# A minibinder for a DUF1492 domain-containing protein

The target was a DUF1492 domain-containing protein from Eubacteriales.

Target sequence: MTTKDWLNRGWALDREITALESAKRRAYDRCVSGVASVSGAPGGGGTSDGGLSRYADFAAQVDAQIDKLVGIKQEIAAVIVEVPDTTLRTLLTKRYLNFEKWEKIAVDLDRTLRWVMRLHGRALQAAEKILKENANRPC

Starting binder: SLSKRDRKIFRILAQLIATLIRMGDFSDKEILEAILLLGKGLFSKKMFKKFEKEVKPFIDAADAKGALKYMQEKANQ

Folding the sequences together gives this model.
């Protein structure tokens, strides 16, 4: 696995969590909306009970995936904080933890896109060095 | 009452502040800007807005140690 691939591990999971958060919110809205109140009387063991259970299932899924993402981001952050150059550390955080597009990073750093891509190469080299050093530690 | 997710995020932020203070190479303001950036990547959009408001006094006072205590307390809620 390349250093870049290792740093990118959060991207797909972040998108999945965003989708699950939306699904959970829709399930909550159905549970507490007038639909649940209106349907609660006619059906007996009906839609409102099933809606609450579905909300709980989504909430558990969201929590599990967020725990996984937080763990991955924690591993990435532990490497980033060891990068001595502040600009490289900022670039890595913006790209791999905040998922910012390169064009936005260039604006934020007040630099050309070409310069940012050069900085990225240096940032990957710095991160790779730290990853290799961490792999050689006993713990 | 913070979610399990948010408590873990505050723990990570506390770890970063403590590490940067211990290194001694950074101003309080640089540390706090790094924490805001990391928090933006870790918190939900709604929670980050609240977090940003709560951290602003520490930024204005350049008080990274105060922010550390705040993060540790939030991590234990």
């Amino acid at each position: 696995m390349t250093t870049k691939d290792w740093l990118n591990r959060g991207w797909a999971l972040d998108r999945e969590i965003t989708a699950l958060e939306s699904a959970k919110r829709r399930a909550y809205d159905r549970c507490v909306s007038g639909v649940a109140s209106v349907s609660g009387a006619p059906g007996g063991g009906g839609t409102s009970d099933g809606g609450l259970s579905r909300y709980a299932d989504f909430a558990a899924q969201v929590d599990a995936q967020i725990d996984k993402l937080v763990g991955i981001k924690q591993e990435i952050a532990a490497v980033i904080v060891e990068v001595p150059d502040t600009t490289l550390r900022t670039l890595l955080t913006k790209r791999y933890l905040n998922f910012e597009k390169w064009e936005k990073i260039a604006v934020d750093l007040d630099r050309t896109l070409r310069w940012v891509m050069r900085l990225h190469g240096r940032a990957l080299q710095a991160a790779e060095k730290i990853l290799k050093e961490n792999a050689n530690r006993p713990c | 009452s913070l979610s399990k997710r948010d408590r873990k995020i505050f723990r990570i932020l506390a770890q970063l502040i403590a590490t940067l203070i211990r290194m001694g190479d950074f101003s309080d303001k640089e540390i706090l800007e790094a924490i805001l950036l990391l928090g933006k990547g870790l918190f939900s959009k709604k929670m980050f807005k609240k977090f940003e408001k709560e951290v602003k006094p520490f930024i204005d006072a350049a008080d990274a140690k105060g922010a550390l205590k705040y993060m540790q307390e939030k991590a234990n809620q």

All structures and binding effects here were predicted by computation, not measured.

## The binder helices facing target Gln74, Val81 and Arg89

The short version for the first candidate, K8Y: likely worse binding. Lys8, on binder helix 1, had no stable contact with the target, and the tyrosine version could not be placed reliably, so the contacts offered no explanation. The starting binder remained the template, the best design so far and the basis for the next change.

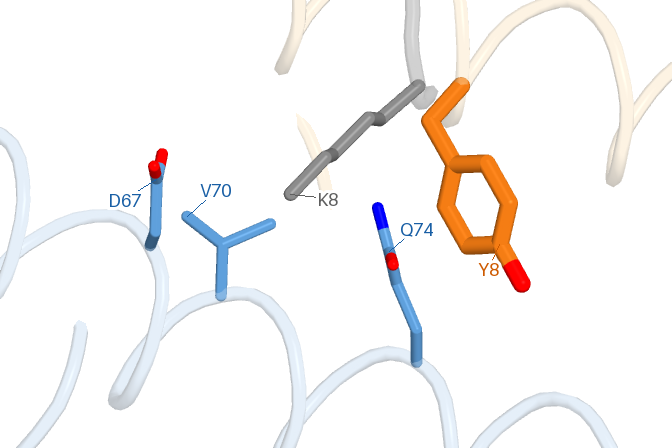
K8Y near target Asp67, Val70 and Gln74, with the old side chain in gray, the new one in orange and target residues in blue. Throughout, dashed lines are the polar contacts of just the one model drawn; the text goes by what most predictions agree on, which may be fewer bonds.

The next candidate, A34E, was predicted to bind more strongly than the template. Ala34 on binder helix 2 had no lasting partner, whereas glutamate lay against target Arg89 and formed a salt bridge. The longer, acidic side chain probably helped by reaching an opposite charge. This candidate became the template.

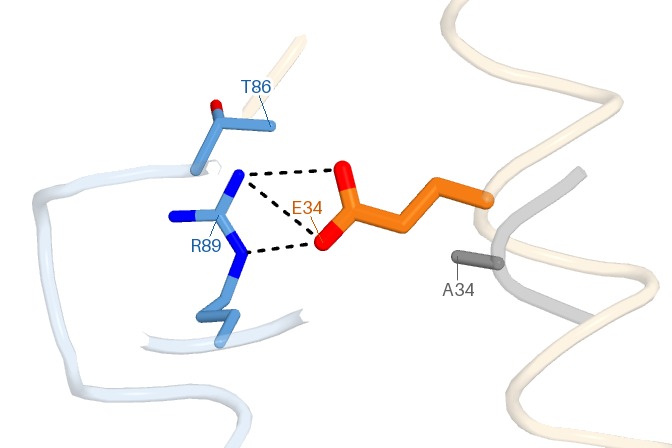
A34E beside target Thr86 and Arg89.

As I read the prediction, L16K was a large loss for binding. Leu16 on binder helix 1 rested against target Val81. Lysine kept that contact but brought its positive charge close to target Arg89. Repulsion and the loss of a hydrophobic side chain probably outweighed a new contact between binder Ile9 and target Val70.

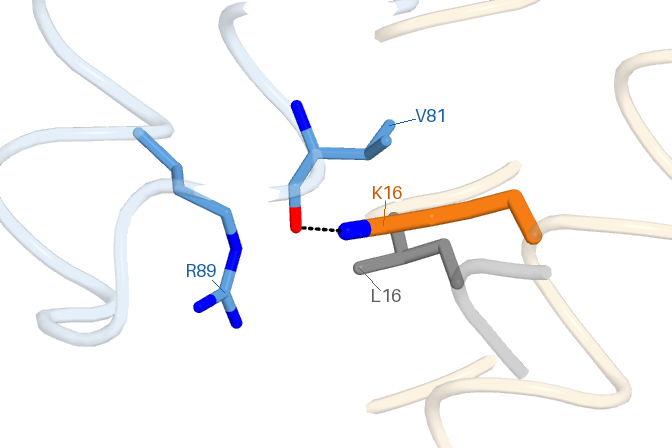
L16K with target Val81 and Arg89.

K8R was expected to leave affinity about the same. In the A34E template, binder Lys8 leaned on target Gln74. Arginine, also long and positive, preserved that contact and added a hydrogen bond to it. An exposed hydrogen bond competes with water, which may explain the lack of benefit. The template kept its lysine.

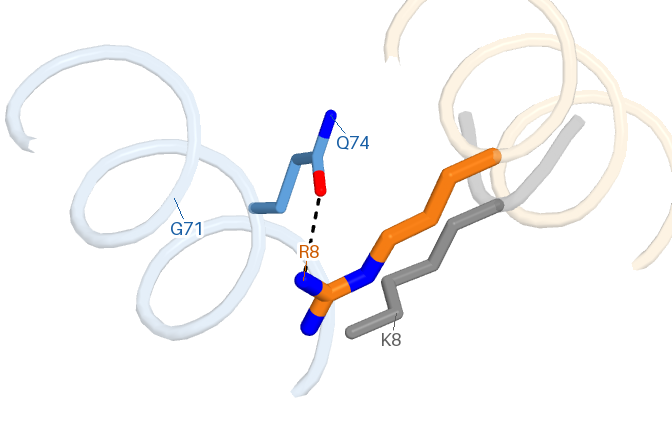
K8R near target Gly71 and Gln74.

## Around target Lys73, Val81 and Thr93

In short, G41V likely bound far worse. The backbone of Gly41, on binder helix 2, hydrogen-bonded to target Lys73 and Asn98. With valine, no dependable binding arrangement emerged. Such a close backbone approach probably left no room for a branched side chain.

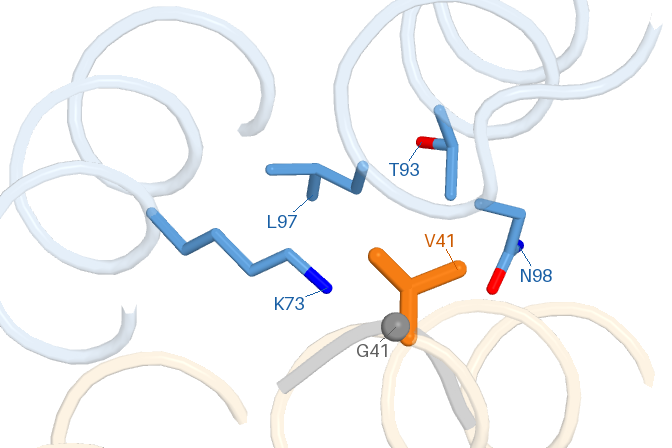
G41V overlaid on the template's pose, with target Lys73, Thr93, Leu97 and Asn98.

The Q15R candidate was computed to bind much more weakly than the template. Gln15 on binder helix 1 only grazed target Val81, and the arginine version had no well-defined placement. So light a contact did not explain so large a loss.

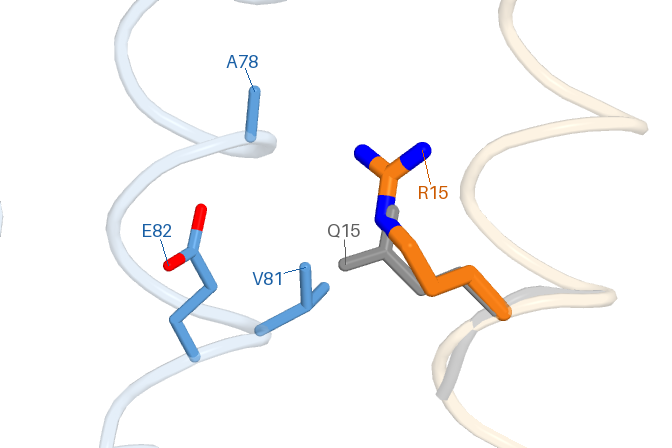
Q15R overlaid on the template's pose, with target Ala78, Val81 and Glu82.

L37N amounted to a large predicted loss. Leu37 on binder helix 2 nestled against target Thr90, Thr93 and Lys94, while asparagine left the complex uncertain. Threonine's methyl group and lysine's carbon chain can form a nonpolar surface, which probably suited leucine better than a short, polar amide.

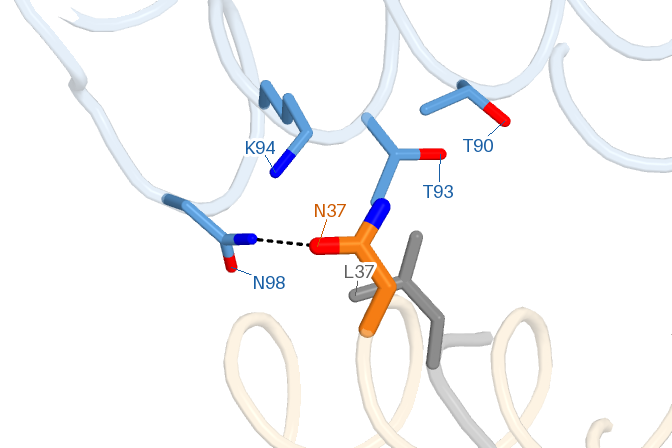
L37N among target Thr90, Thr93, Lys94 and Asn98.

L37Q was expected to lower affinity sharply. Glutamine reaches one carbon farther than asparagine, yet it also gave no reliable complex. Extra length apparently could not make an amide substitute for leucine's hydrophobic tip.

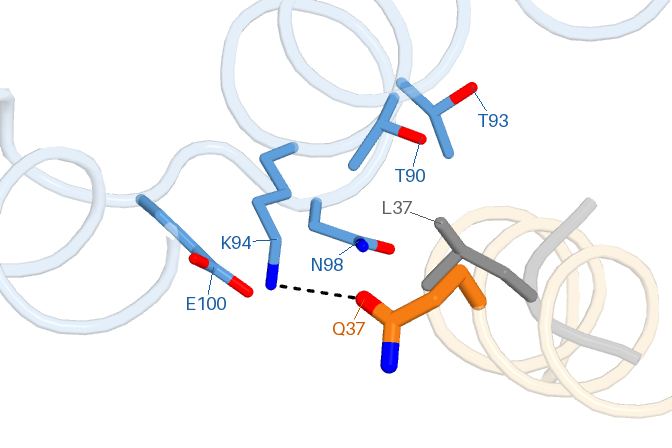
L37Q with target Thr90, Thr93, Lys94, Asn98 and Glu100.

The short version for L16E: likely far worse binding. The change put a carboxylate where binder Leu16 had met target Val81, and the binder's position became uncertain. Since both charges fared badly here, the shared problem was probably the loss of nonpolar packing.

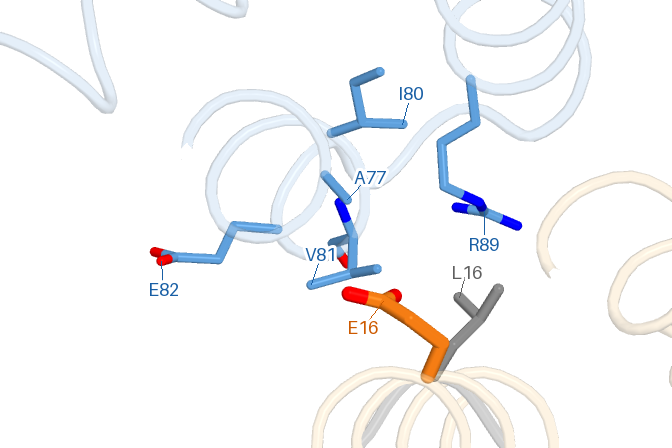
L16E overlaid on the template's pose, with target Ala77, Ile80, Val81, Glu82 and Arg89.

## Near target Asn98 and Asp67

With K40T, the binder was predicted to bind much more weakly than the template. Lys40 on binder helix 2 merely brushed target Asn98, whereas threonine hydrogen-bonded to it. That new bond did not account for the loss. One possibility was that threonine, which branches next to the backbone, suited the helix less well.

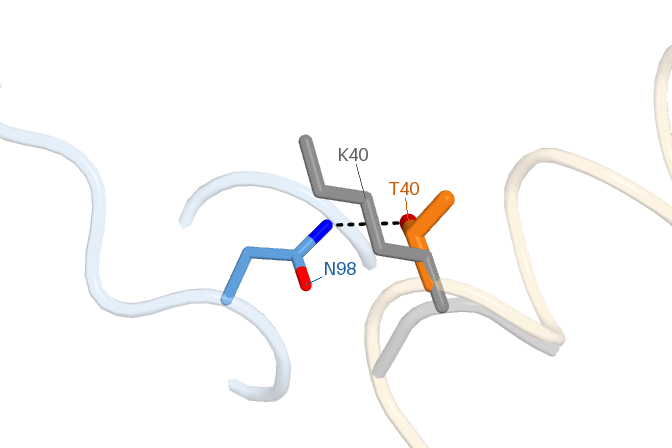
K40T beside target Asn98.

I read R5Y as a loss in modelled binding. In the template, Arg5 on binder helix 1 lay against target Asp67 and Val70 and formed a salt bridge with the aspartate. Tyrosine retained only the Val70 contact, so losing the charge pair was the likely cost.

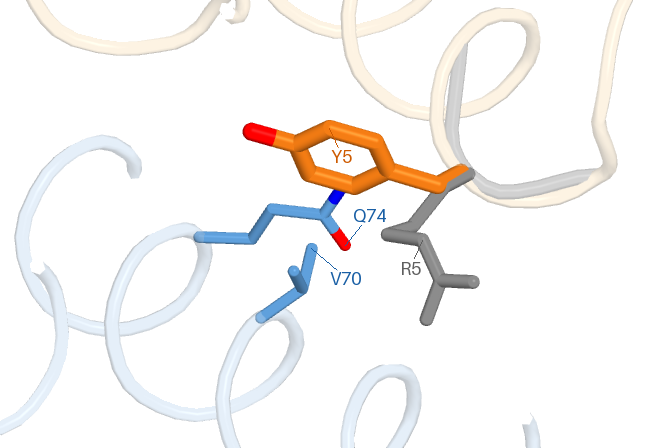
R5Y near target Val70 and Gln74, with the template overlaid on the new pose.

L37M was expected to lower affinity. Methionine kept leucine's contacts with target Thr90, Thr93 and Lys94, and its backbone gained a hydrogen bond to target Asn98. Staying hydrophobic may have made this loss milder than those with the amides, though the flexible chain probably fitted less snugly than leucine.

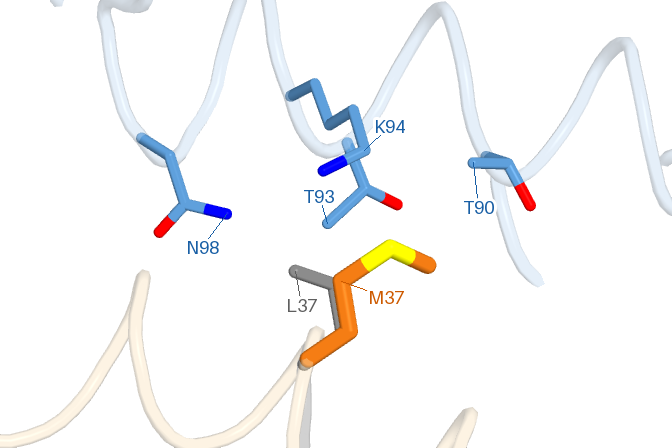
L37M among target Thr90, Thr93, Lys94 and Asn98.

## Across the faces of both binder helices

Put briefly, K8V likely bound far worse. Binder Lys8 had touched target Gln74, and valine yielded no trustworthy placement. Together with the tyrosine and arginine results, this suggested a preference for a long, flexible, positive side chain.

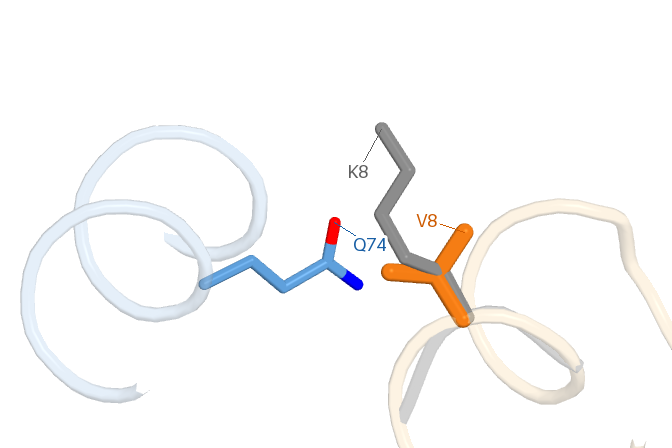
K8V overlaid on the template's pose, with target Gln74.

The L16V candidate was modelled as binding much more weakly than the template. Where binder Leu16 had met target Val81, valine left the arrangement unresolved. Being hydrophobic was apparently insufficient: valine is shorter than leucine and less favorable in a helix.

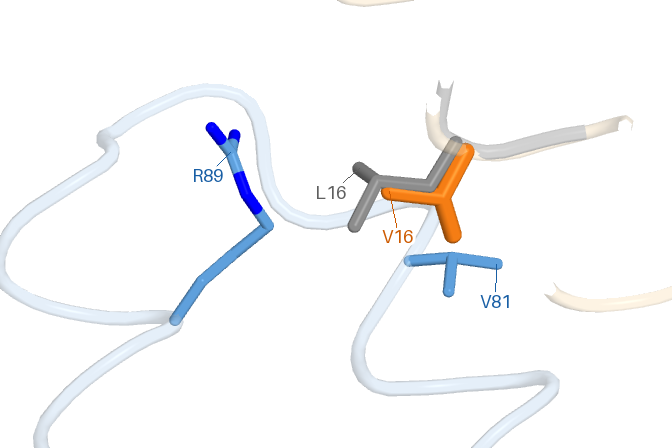
L16V overlaid on the template's pose, with target Val81 and Arg89.

L42H came out as a large predicted loss. Leu42 on binder helix 2 sat against target Lys73 and Ala77, and the histidine version could not be positioned with confidence. A polar ring probably matched the lysine's carbon chain and the alanine's methyl group poorly.

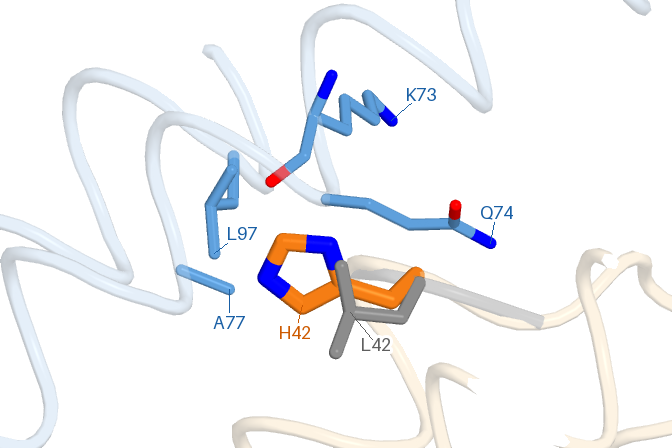
L42H overlaid on the template's pose, with target Lys73, Gln74, Ala77 and Leu97.

L37R was expected to reduce affinity greatly. No convincing complex emerged. Arginine would have brought bulk and positive charge into leucine's place beside target Thr90, Thr93 and Lys94, plausibly crowding the site and repelling the lysine.

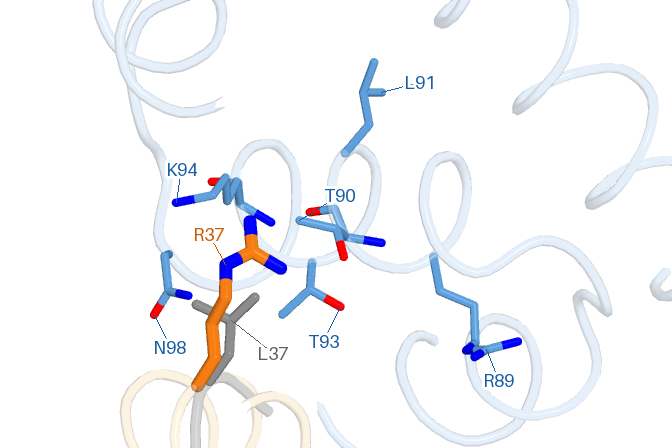
L37R overlaid on the template's pose, with target residues including Arg89, Thr90, Thr93 and Lys94.

The short version for L37V: likely far worse binding. The binder again lacked a reliable placement. Valine kept leucine's nonpolar character but probably could not reach across target Thr90, Thr93 and Lys94, as the longer methionine had.

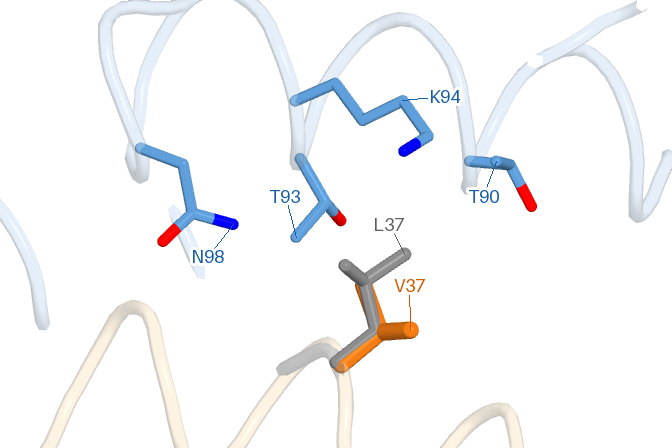
L37V overlaid on the template's pose, with target Thr90, Thr93, Lys94 and Asn98.

With G41W, the binder was computed to bind much more weakly than the template. Its placement was doubtful, and tryptophan's large ring system probably prevented the close approach that let binder Gly41 hydrogen-bond to target Lys73 and Asn98. The template still carried only A34E.

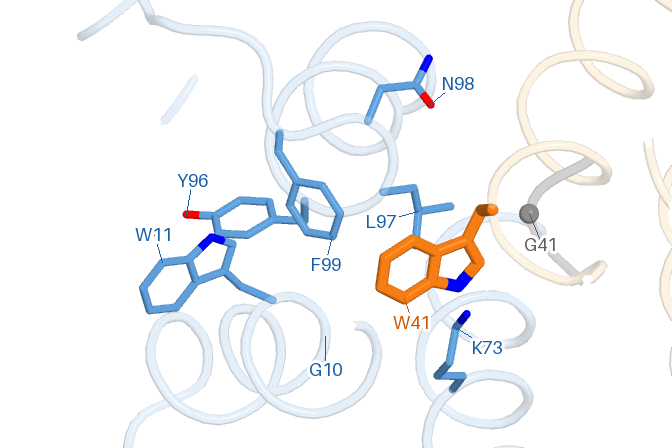
G41W with target residues including Trp11, Lys73, Leu97 and Asn98.

## The C-terminal end of binder helix 1

As I read the prediction, M23K was a large gain for binding. Binder Met23 had only skimmed target Pro84, whereas lysine lay against target Glu82 and formed a salt bridge. Elsewhere, binder Arg5 gained a salt bridge to target Asp63 and a hydrogen bond to that residue's backbone, and binder Ile9 met target Val70. The new charge pair may therefore have helped seat the whole helix. This change was carried forward.

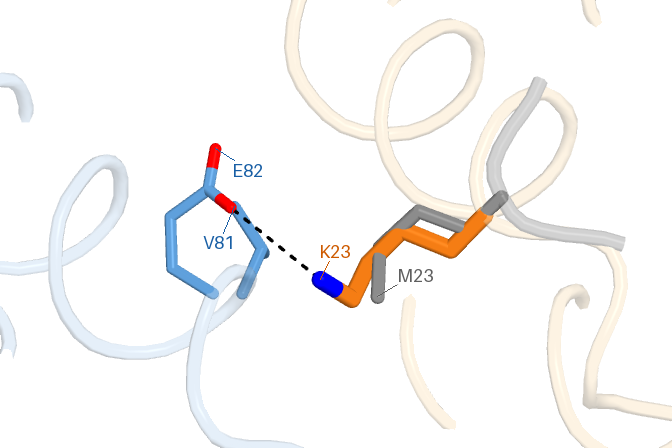
M23K near target Val81 and Glu82, with the preceding template overlaid on the new pose.

## The whole interface

The best design was A34E+M23K, predicted to bind far more strongly than the starting binder, with a confidently modelled interface.

Final binder: SLSKRDRKIFRILAQLIATLIRKGDFSDKEILEEILLLGKGLFSKKMFKKFEKEVKPFIDAADAKGALKYMQEKANQ

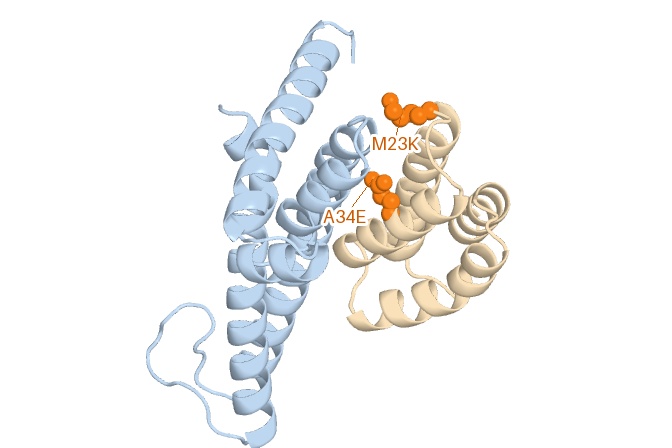
The final complex, with the target in pale blue, the binder in pale orange and the A34E+M23K side chains as orange spheres.

The predictions favored a closely fitted, nonpolar center: binder Leu16 against target Ala77 and Val81, binder Leu37 against target Thr90, Thr93 and Lys94, and binder Leu42 against target Lys73. Leucine outperformed every replacement tried at these sites. Binder position 41 favored glycine, probably because it let the backbone reach target Lys73 and Asn98.

Around that center, the predictions favored complementary charges: binder Arg5 with target Asp63 and Asp67, binder Lys23 with target Glu82, and binder Glu34 with target Arg89. Binder position 8 accepted lysine or arginine, while binder Gln15 and Lys40 were each preferred to the one alternative tried.

The changes to avoid, by these predictions, were polar or charged groups at the leucine sites, shorter side chains at binder positions 16 and 37, bulk at position 41, and loss of the positive charge at position 5. An added hydrogen bond alone was no assurance of better predicted binding. Both gains came from giving a barely engaged binder position a charge opposite to that of a nearby target residue.